# Fitting a nanobody to a Tsi6 domain-containing protein

How can a binder cover greasy side chains without stranding the charged and polar groups beside them? That is the problem posed by this site on a Tsi6 domain-containing protein from Cyanophyceae. Its helices and loops mix valine, leucine and isoleucine with acids, bases and amides, and a polar group that loses its water generally needs a new partner.

The target, which may be one domain of the protein: MEVKQQELIKLIDKAVDIAQQMEKTQKSNTHHLNQLVTVLRTIKNDALKGSLEPSKGIVTLGLSRQVADWIEPLDSPLLTIVGEIEKYYQKHLN

The starting nanobody: QVQLQESGGGLVQPGGSLRLSCAASGFTSSAIYMSWVRQAPGEGREWVSTIDWNGGSTYYADSVEGRFTIARDNVKNTLYLLMDSLKSDDTAVYYCARSYFSNPGLGKVYWGQGTQVTVSS

Modelled complex:
């Protein structure tokens, strides 16, 4: 497993941690948070197995747009971290 | 490397039918939704249909429901779009895509060059 994949996984773990903390403190968005954690863990598994498809500069993981559709406020740390994941994937896993 | 190769497009008269194929090779990812997305000249990309590759649940845009059928062949690793009752508004380049989310318009994955469908008299 390459260093680039290890860095992506660290970002994903941080995102899962943020989402789980939000689940504990919020009554709203529980369904969206659970869905996001499931997807993040699926992406992590693909990265660990070496089966995550390269971005090729045009492929996204769908994380930023999906979170932006339901997150409040838009300056949420959750939206920030999934944006970092998307940028890393597009720049370094191409 | 995973490749998605679309084929089956062509010129057809209104009311006609076509079957599009998307051959998938080198599948190693857990991304489990496959979709058709189209782009008409001068327009943005429009979601057409999605299938849950493992569960077989299918979803359609209102503009194509009842006329288009999304299908899969797990033996051939091939996605299909069966298009009936074609209209001029269906003219577009059709792309297949894979995604981690069931709504692929929110972070689309595109492969290959697409396949042109032209519906004209």
């Amino acid at each position: 497993m390459e260093v680039k994949q290890q860095e992506l996984i660290k970002l994903i773990d941080k995102a899962v941690d943020i989402a789980q903390q939000m689940e504990k403190t919020q009554k709203s968005n529980t369904h969206h948070l659970n869905q996001l954690v499931t997807v993040l863990r699926t992406i992590k598994n693909d990265a660990l197995k070496g089966s995550l498809e390269p971005s090729k500069g045009i492929v996204t993981l769908g994380l930023s747009r999906q979170v932006a559709d339901w997150i409040e406020p838009l300056d949420s740390p959750l939206l920030t971290i999934v944006g970092e994941i998307e940028k890393y994937y597009q720049k370094h896993l191409n | 490397q995973v490749q998605l190769q679309e084929s089956g497009g062509g010129l057809v008269q209104p009311g006609g039918s076509l079957r599009l194929s998307c051959a998938a090779s080198g599948f190693t990812s857990s991304a489990i939704y496959m979709s058709w997305v189209r782009q008409a000249p001068g327009e943005g990309r429009e979601w057409v249909s999605t299938i849950d590759w493992n569960g077989g649940s299918t979803y359609y845009a209102d503009s194509v429901e009842g006329r288009f059928t999304i299908a899969r062949d797990n033996v051939k690793n091939t996605l299909y779009l069966l298009m009936d009752s074609l209209k001029s508004d269906d003219t577009a380049v059709y792309y297949c895509a894979r995604s981690y989310f069931s709504n692929p318009g929110l972070g689309k994955v595109y492969w290959g060059q697409g396949t042109q469908v032209t519906v004209s008299s």

All structures and binding outcomes here are computed, not measured. Residues are numbered sequentially along each chain, without an antibody numbering scheme.

In the starting model, the binder's CDR3 loop lays Y100 and F101 against a largely nonpolar patch around target V39. In its CDR1 loop, T28 and S30 hydrogen-bond to target S51 and D46, respectively. Each trial mutates the running best nanobody and is compared with it.

## Trial 1: L106S

Q: What happens when L106S puts a small, polar side chain into CDR3?

A: The variant is predicted to bind better and becomes the running best. Leucine rested against target R65, which serine only grazes, and binder S29 gains a backbone hydrogen bond with target S51. A greasy side chain may be a poor neighbor for this charged part of the site.

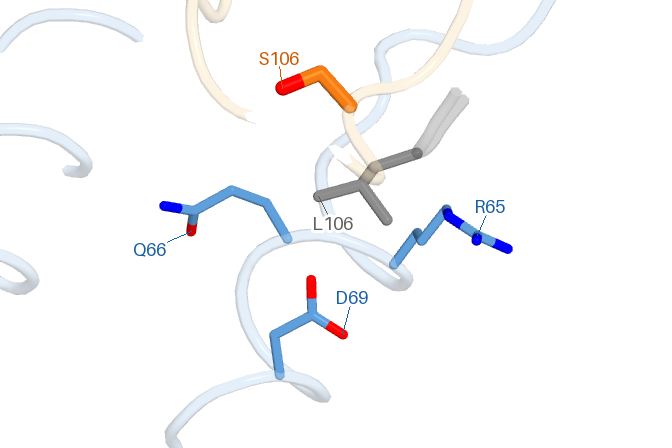
L106S, with the old side chain in gray, the new one in orange, and target R65, Q66 and D69 in blue. Only one of the repeated predictions is pictured each time, with dashes for its possible hydrogen bonds; the text follows the consensus of the predictions, so the two can differ.

## Trial 2: K108A

Q: What comes of removing a CDR3 charge with K108A?

A: Predicted binding is about the same, so the running best keeps lysine. A backbone hydrogen bond with target T60 fades to a light touch, while binder N103 gains a hydrogen bond to target Q35. The lysine's charge appears dispensable.

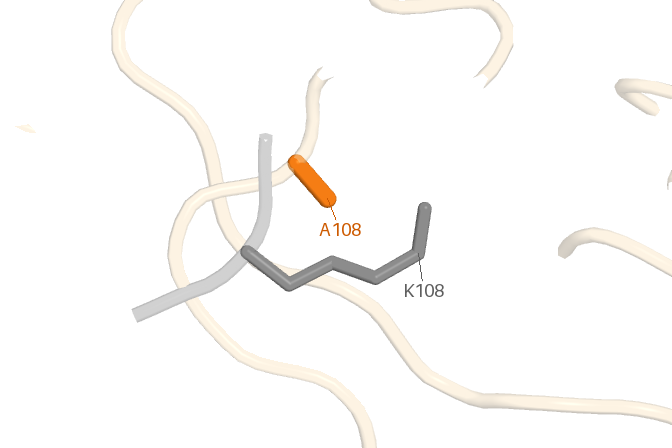
The K108A mutation in close-up.

## Trial 3: V109T

Q: V109T swaps a methyl for a hydroxyl in CDR3. How does it fare?

A: It comes out ahead in the prediction and is carried forward. Valine skimmed target V59 and T60, whereas threonine has no lasting contact. Binder I32 now meets target V39 and T42, and binder F101 reaches target L36. Losses include binder R98's salt bridge to target E53 and binder Y100's hydrogen bond to target D46. The benefit may be indirect, since threonine's own contacts do not explain it.

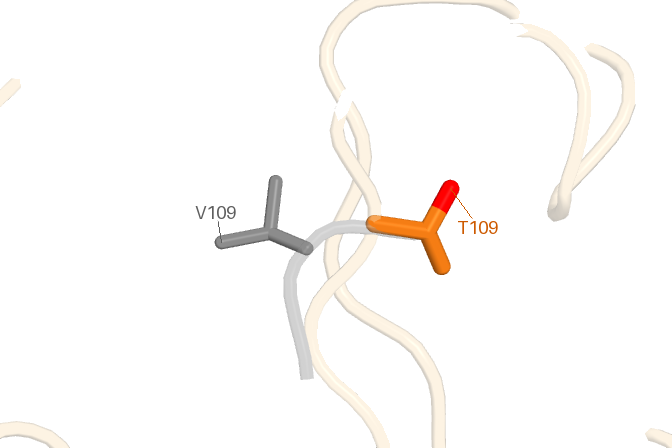
V109T, with the old binder laid onto the new pose.

## Trial 4: S30W/Y33G

Q: What if S30W/Y33G adds a ring at one CDR1 position and removes one at another?

A: The pair is predicted to weaken binding greatly and is dropped. Binder S30 had hydrogen-bonded to target D46, and binder Y33 had brushed target Q35, but the variant cannot be placed reliably. Tryptophan may crowd the acid, or glycine may loosen the loop.

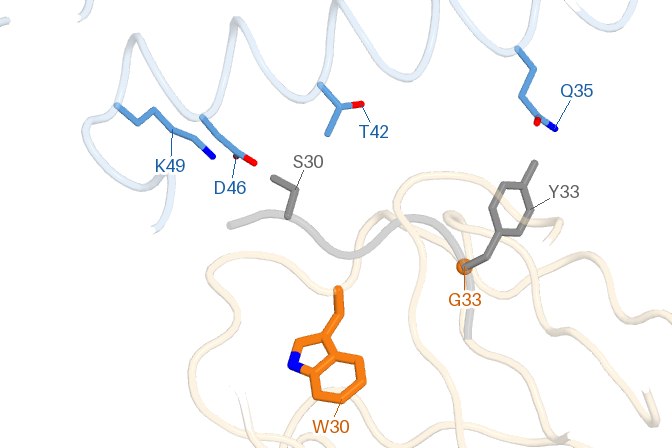
S30W/Y33G with target Q35, T42, D46 and K49.

## Trial 5: S106H

Q: How does a larger polar side chain do in CDR3, with S106H?

A: It is predicted to bind worse, so serine stays. Serine lightly touched target Q66, while histidine leans on target R65. The nanobody shifts, and its T28 loses hydrogen bonding to target S51. Both leucine and histidine lie against R65 and trail serine, which suggests that bulk here is unhelpful.

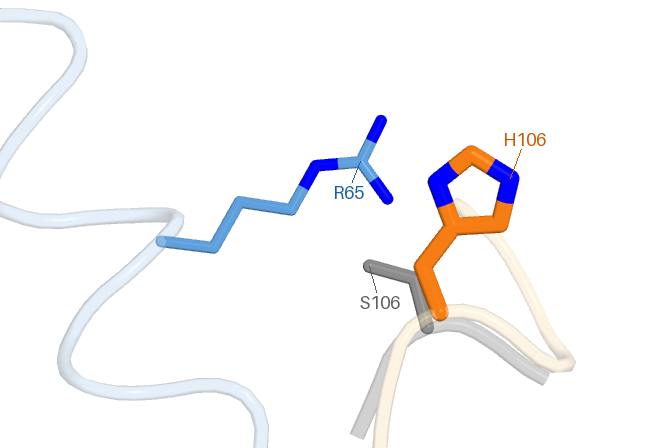
S106H beside target R65.

## Trial 6: Y100N

Q: Y100N trades a CDR3 ring for a short amide. What follows?

A: The variant falls far behind in the prediction and is set aside. Tyrosine covered target V39, I43 and L61, and with asparagine no dependable binding arrangement emerges. The amide is probably too short and polar for that hydrophobic surface.

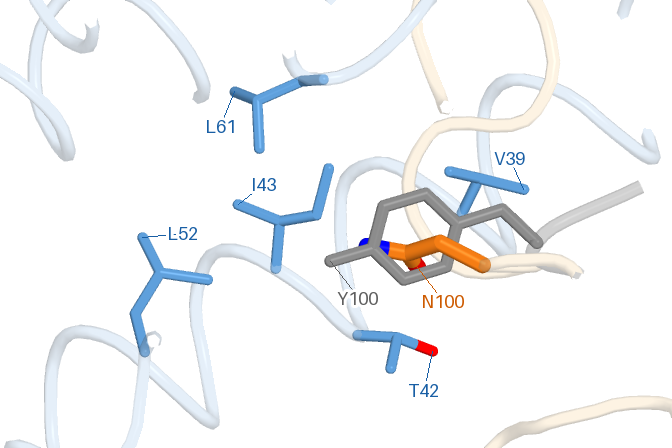
Y100N with target V39, T42, I43, L52 and L61.

## Trial 7: S30Y/F101Y

Q: What is the effect of S30Y/F101Y, which puts tyrosine into both CDR1 and CDR3?

A: Predicted binding is much weaker, and neither mutation is kept. Binder S30 had bonded to target D46, while binder F101 nestled among target Q35, L36, V39, L63 and Q66. The variant's placement is uncertain. Crowding at position 30 or burying a hydroxyl at 101 could be responsible, and this trial cannot separate them.

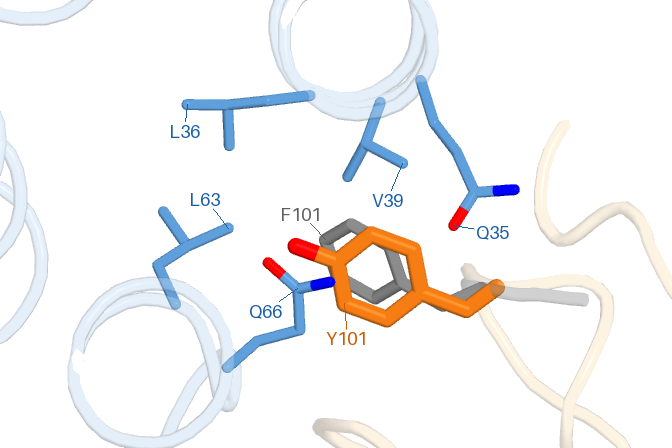
F101Y with target Q35, L36, V39, L63 and Q66.

## Trial 8: I32Y/S102Y

Q: And if I32Y/S102Y places tyrosines elsewhere in those loops?

A: This design is predicted to bind far worse and is discarded. Binder position 32 gives up target V39, keeps T42 and gains a hydrogen bond to D46. Binder position 102 loses its hydrogen bond to target Q35. The nanobody also moves, parting its V2 from target E53 and its T28 from target S51. The new contacts apparently do not repay that displacement.

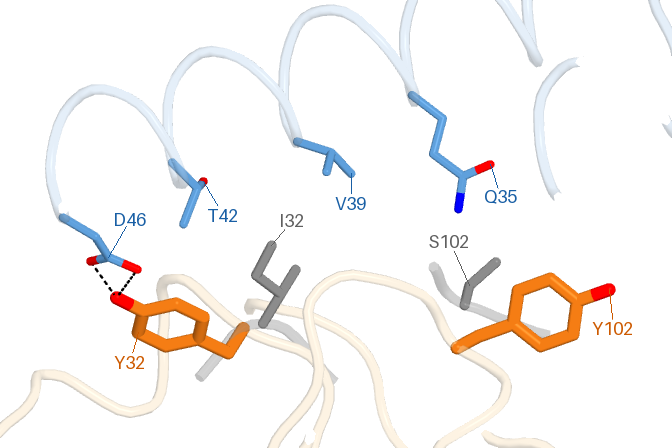
I32Y/S102Y with target Q35, V39, T42 and D46.

## Trial 9: S106A

Q: S106A removes a hydroxyl from CDR3. Where does that leave the design?

A: It comes out behind in the prediction, and serine is retained. A faint contact with target Q66 gives way to an equally faint one with T60, which explains little. Taken with leucine and histidine, alanine suggests that this position favors a side chain both small and polar.

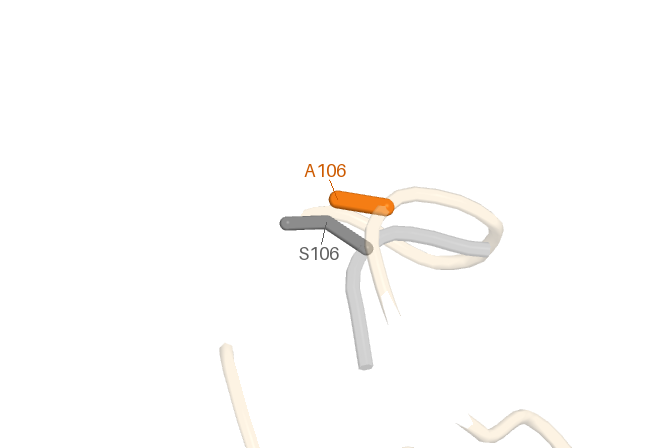
S106A, with the old binder laid onto the new pose.

## Trial 10: S102P/K108P

Q: How does CDR3 respond to the prolines of S102P/K108P?

A: Together they are predicted to strengthen binding, and both join the running best. Binder P102 rests against target Q35, where serine made a hydrogen bond. Binder position 108 exchanges contact with target L61 for a backbone hydrogen bond to T60.

Elsewhere, binder V2, F27 and Y100 gain contact with target V59, E53 and T42, respectively, while binder I32 leaves target V39 and T42. Proline restricts the backbone and may hold the loop in a suitable shape, though neither mutation can be credited alone.

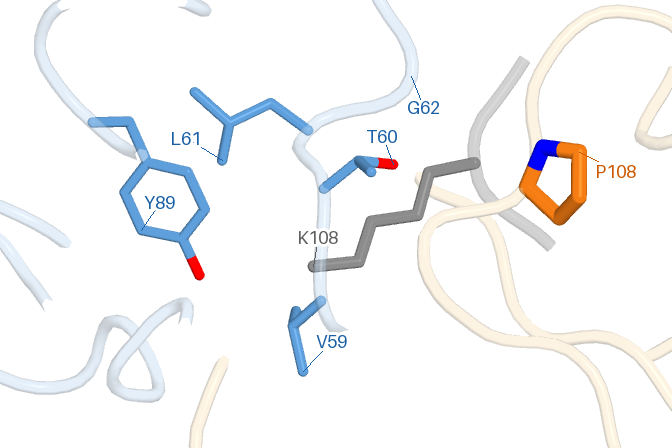
K108P with target V59, T60, L61, G62 and Y89.

## Trial 11: Y100I

Q: What does a branched hydrophobic side chain do in CDR3, with Y100I?

A: It is predicted to weaken binding sharply, so tyrosine remains. The ring lay across target V39, T42 and I43, and the residue hydrogen-bonded to D46. With isoleucine, the model finds no convincing fit. Since asparagine also fell far behind, this position seems to need tyrosine's combination of reach, flat surface and polar tip.

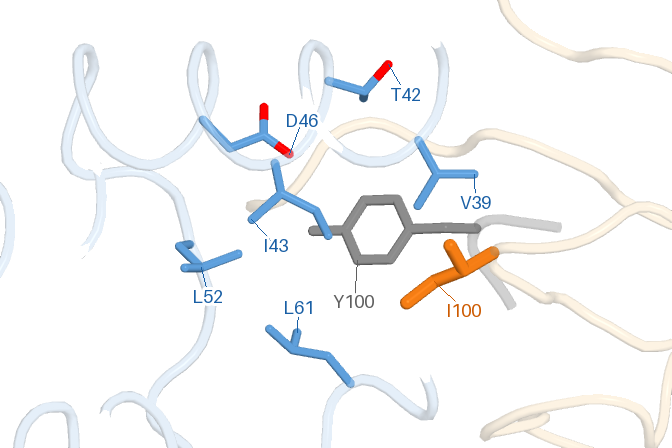
Y100I with target V39, T42, I43, D46, L52 and L61.

## Trial 12: S29T/R98N

Q: S29T/R98N adds a methyl in CDR1 and removes a charge in CDR3. What is the result?

A: The prediction puts it far behind, leaving the running best unchanged. Binder S29 had hydrogen-bonded to target S51 and E53, and binder R98 had formed a salt bridge with E53. The variant has no trustworthy placement. Depriving the acid of its positive partner is a plausible cause, but threonine's branch could also disturb CDR1.

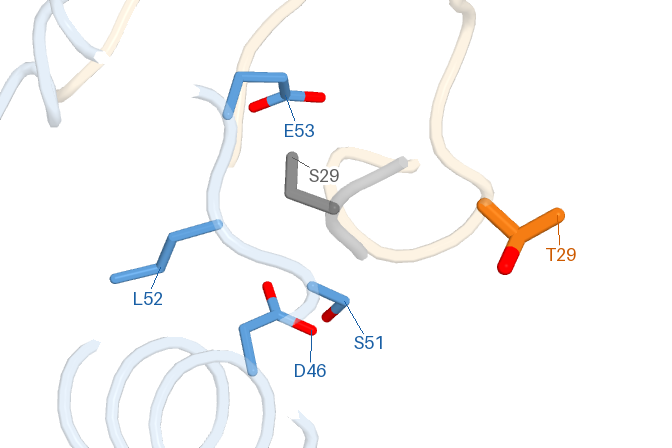
S29T with target D46, S51, L52 and E53.

## Trial 13: S30H

Q: What happens when S30H alone brings a ring into CDR1?

A: The variant is predicted to bind worse and is not kept. Histidine preserves serine's hydrogen bonding to target D46 and also presses against it. Other contacts rearrange, however, with binder V2 losing target V59 and binder S106 losing a hydrogen bond to target D69. Bulk here may unsettle the wider interface, which would also fit the tryptophan and tyrosine variants.

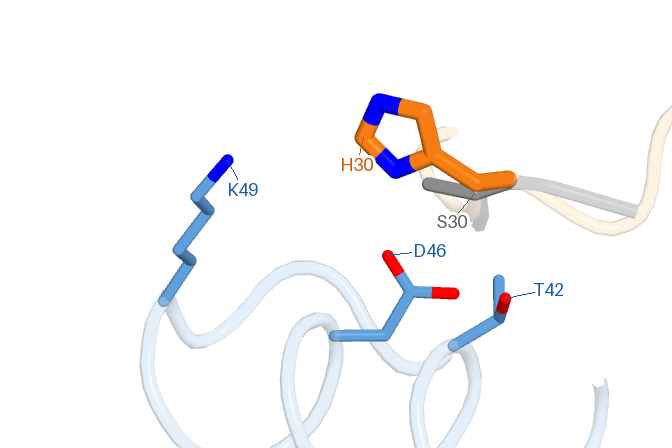
S30H with target T42, D46 and K49.

## Trial 14: N103D

Q: N103D turns a CDR3 amide into an acid. How does it compare?

A: It comes out far behind in the prediction, so asparagine stays. Asparagine only grazed target Q35 and Q66, whereas aspartate hydrogen-bonds to Q66. Meanwhile, binder S106 and T109 lose hydrogen bonds to target D69 and T60, respectively. Drawing a charge partly out of water may cost more than the new bond returns, although the contacts do not clearly explain so large a drop.

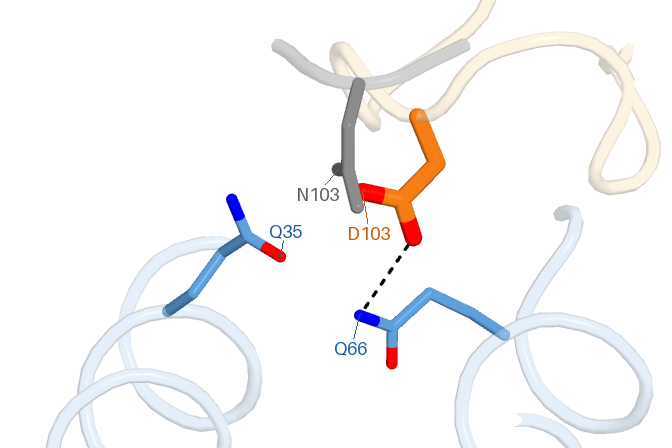
N103D with target Q35 and Q66.

## Trial 15: F27N

Q: What if F27N replaces a CDR1 ring with a polar group?

A: Binding is predicted to be much worse, and phenylalanine is kept. Its ring lay against target E53, while asparagine finds no stable partner. The nanobody shifts, and its T28 and S29 lose backbone hydrogen bonds to target E53 and S51, respectively. The ring may brace CDR1 so that its neighbors line up.

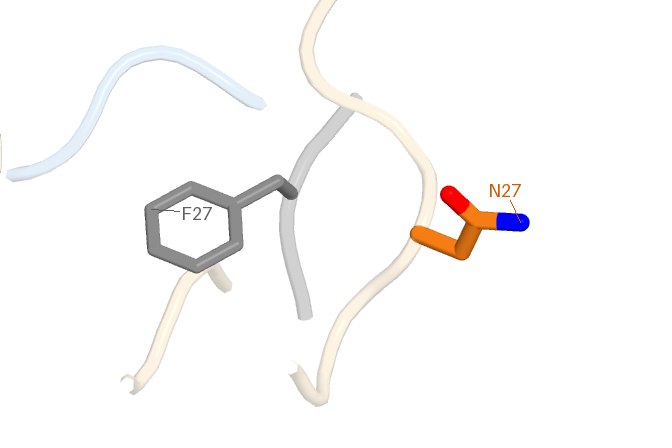
F27N, with the old binder laid onto the new pose.

## Trial 16: F101L

Q: F101L keeps a CDR3 side chain hydrophobic but makes it aliphatic. What does that do?

A: It is predicted to weaken binding greatly and is not adopted. Leucine still meets target V39, L63 and Q66 and adds G62, but misses Q35 and L36. Binder Y100 also loses target V39, and binder P102 loses target Q35. The broader phenyl ring probably fills this patch more completely.

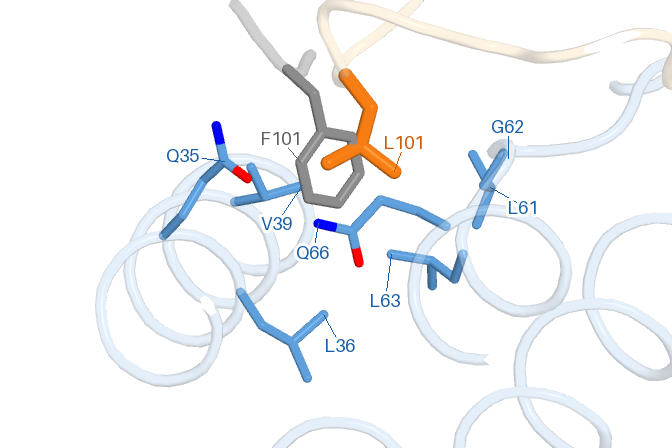
F101L with target Q35, L36, V39, L61, G62, L63 and Q66.

## The design with S102P/L106S/K108P/V109T

The overall best is the design from trial 10, which carries S102P/L106S/K108P/V109T. It is predicted to bind far better than the starting nanobody, and its interface is modelled with confidence.

Its sequence: QVQLQESGGGLVQPGGSLRLSCAASGFTSSAIYMSWVRQAPGEGREWVSTIDWNGGSTYYADSVEGRFTIARDNVKNTLYLLMDSLKSDDTAVYYCARSYFPNPGSGPTYWGQGTQVTVSS

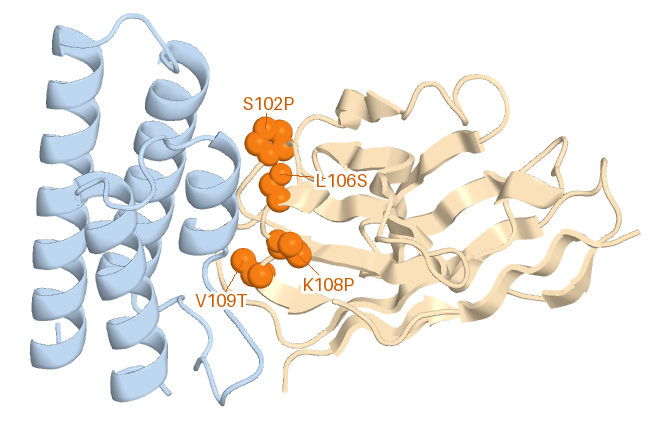
The final complex, with the target in pale blue, the binder in pale orange, and side chains that differ from the start as orange spheres.

## What this target wants

The predictions favor an aromatic center in CDR3. Tyrosine at binder position 100 covers target V39, T42 and I43 while bonding to D46, and phenylalanine at 101 spans the patch around target L36, V39 and L63.

Beside that center, they favor partners for the target's acids. A small S30 in the binder meets target D46, and binder V2, F27, S29 and R98 gather around target E53. Further along CDR3, they prefer the proline pair at 102 and 108, neutral asparagine at 103, serine at 106 and threonine at 109. In the final model, binder S106 hydrogen-bonds to target D69, and the backbones of binder P108 and T109 bond to target T60.

The predictions argue against removing the rings at binder positions 27, 100 and 101, adding bulk at 30 or 106, and placing an acid at 103. They also caution against judging a mutation by the contact it gains, since that gain can come with losses across the rest of the interface.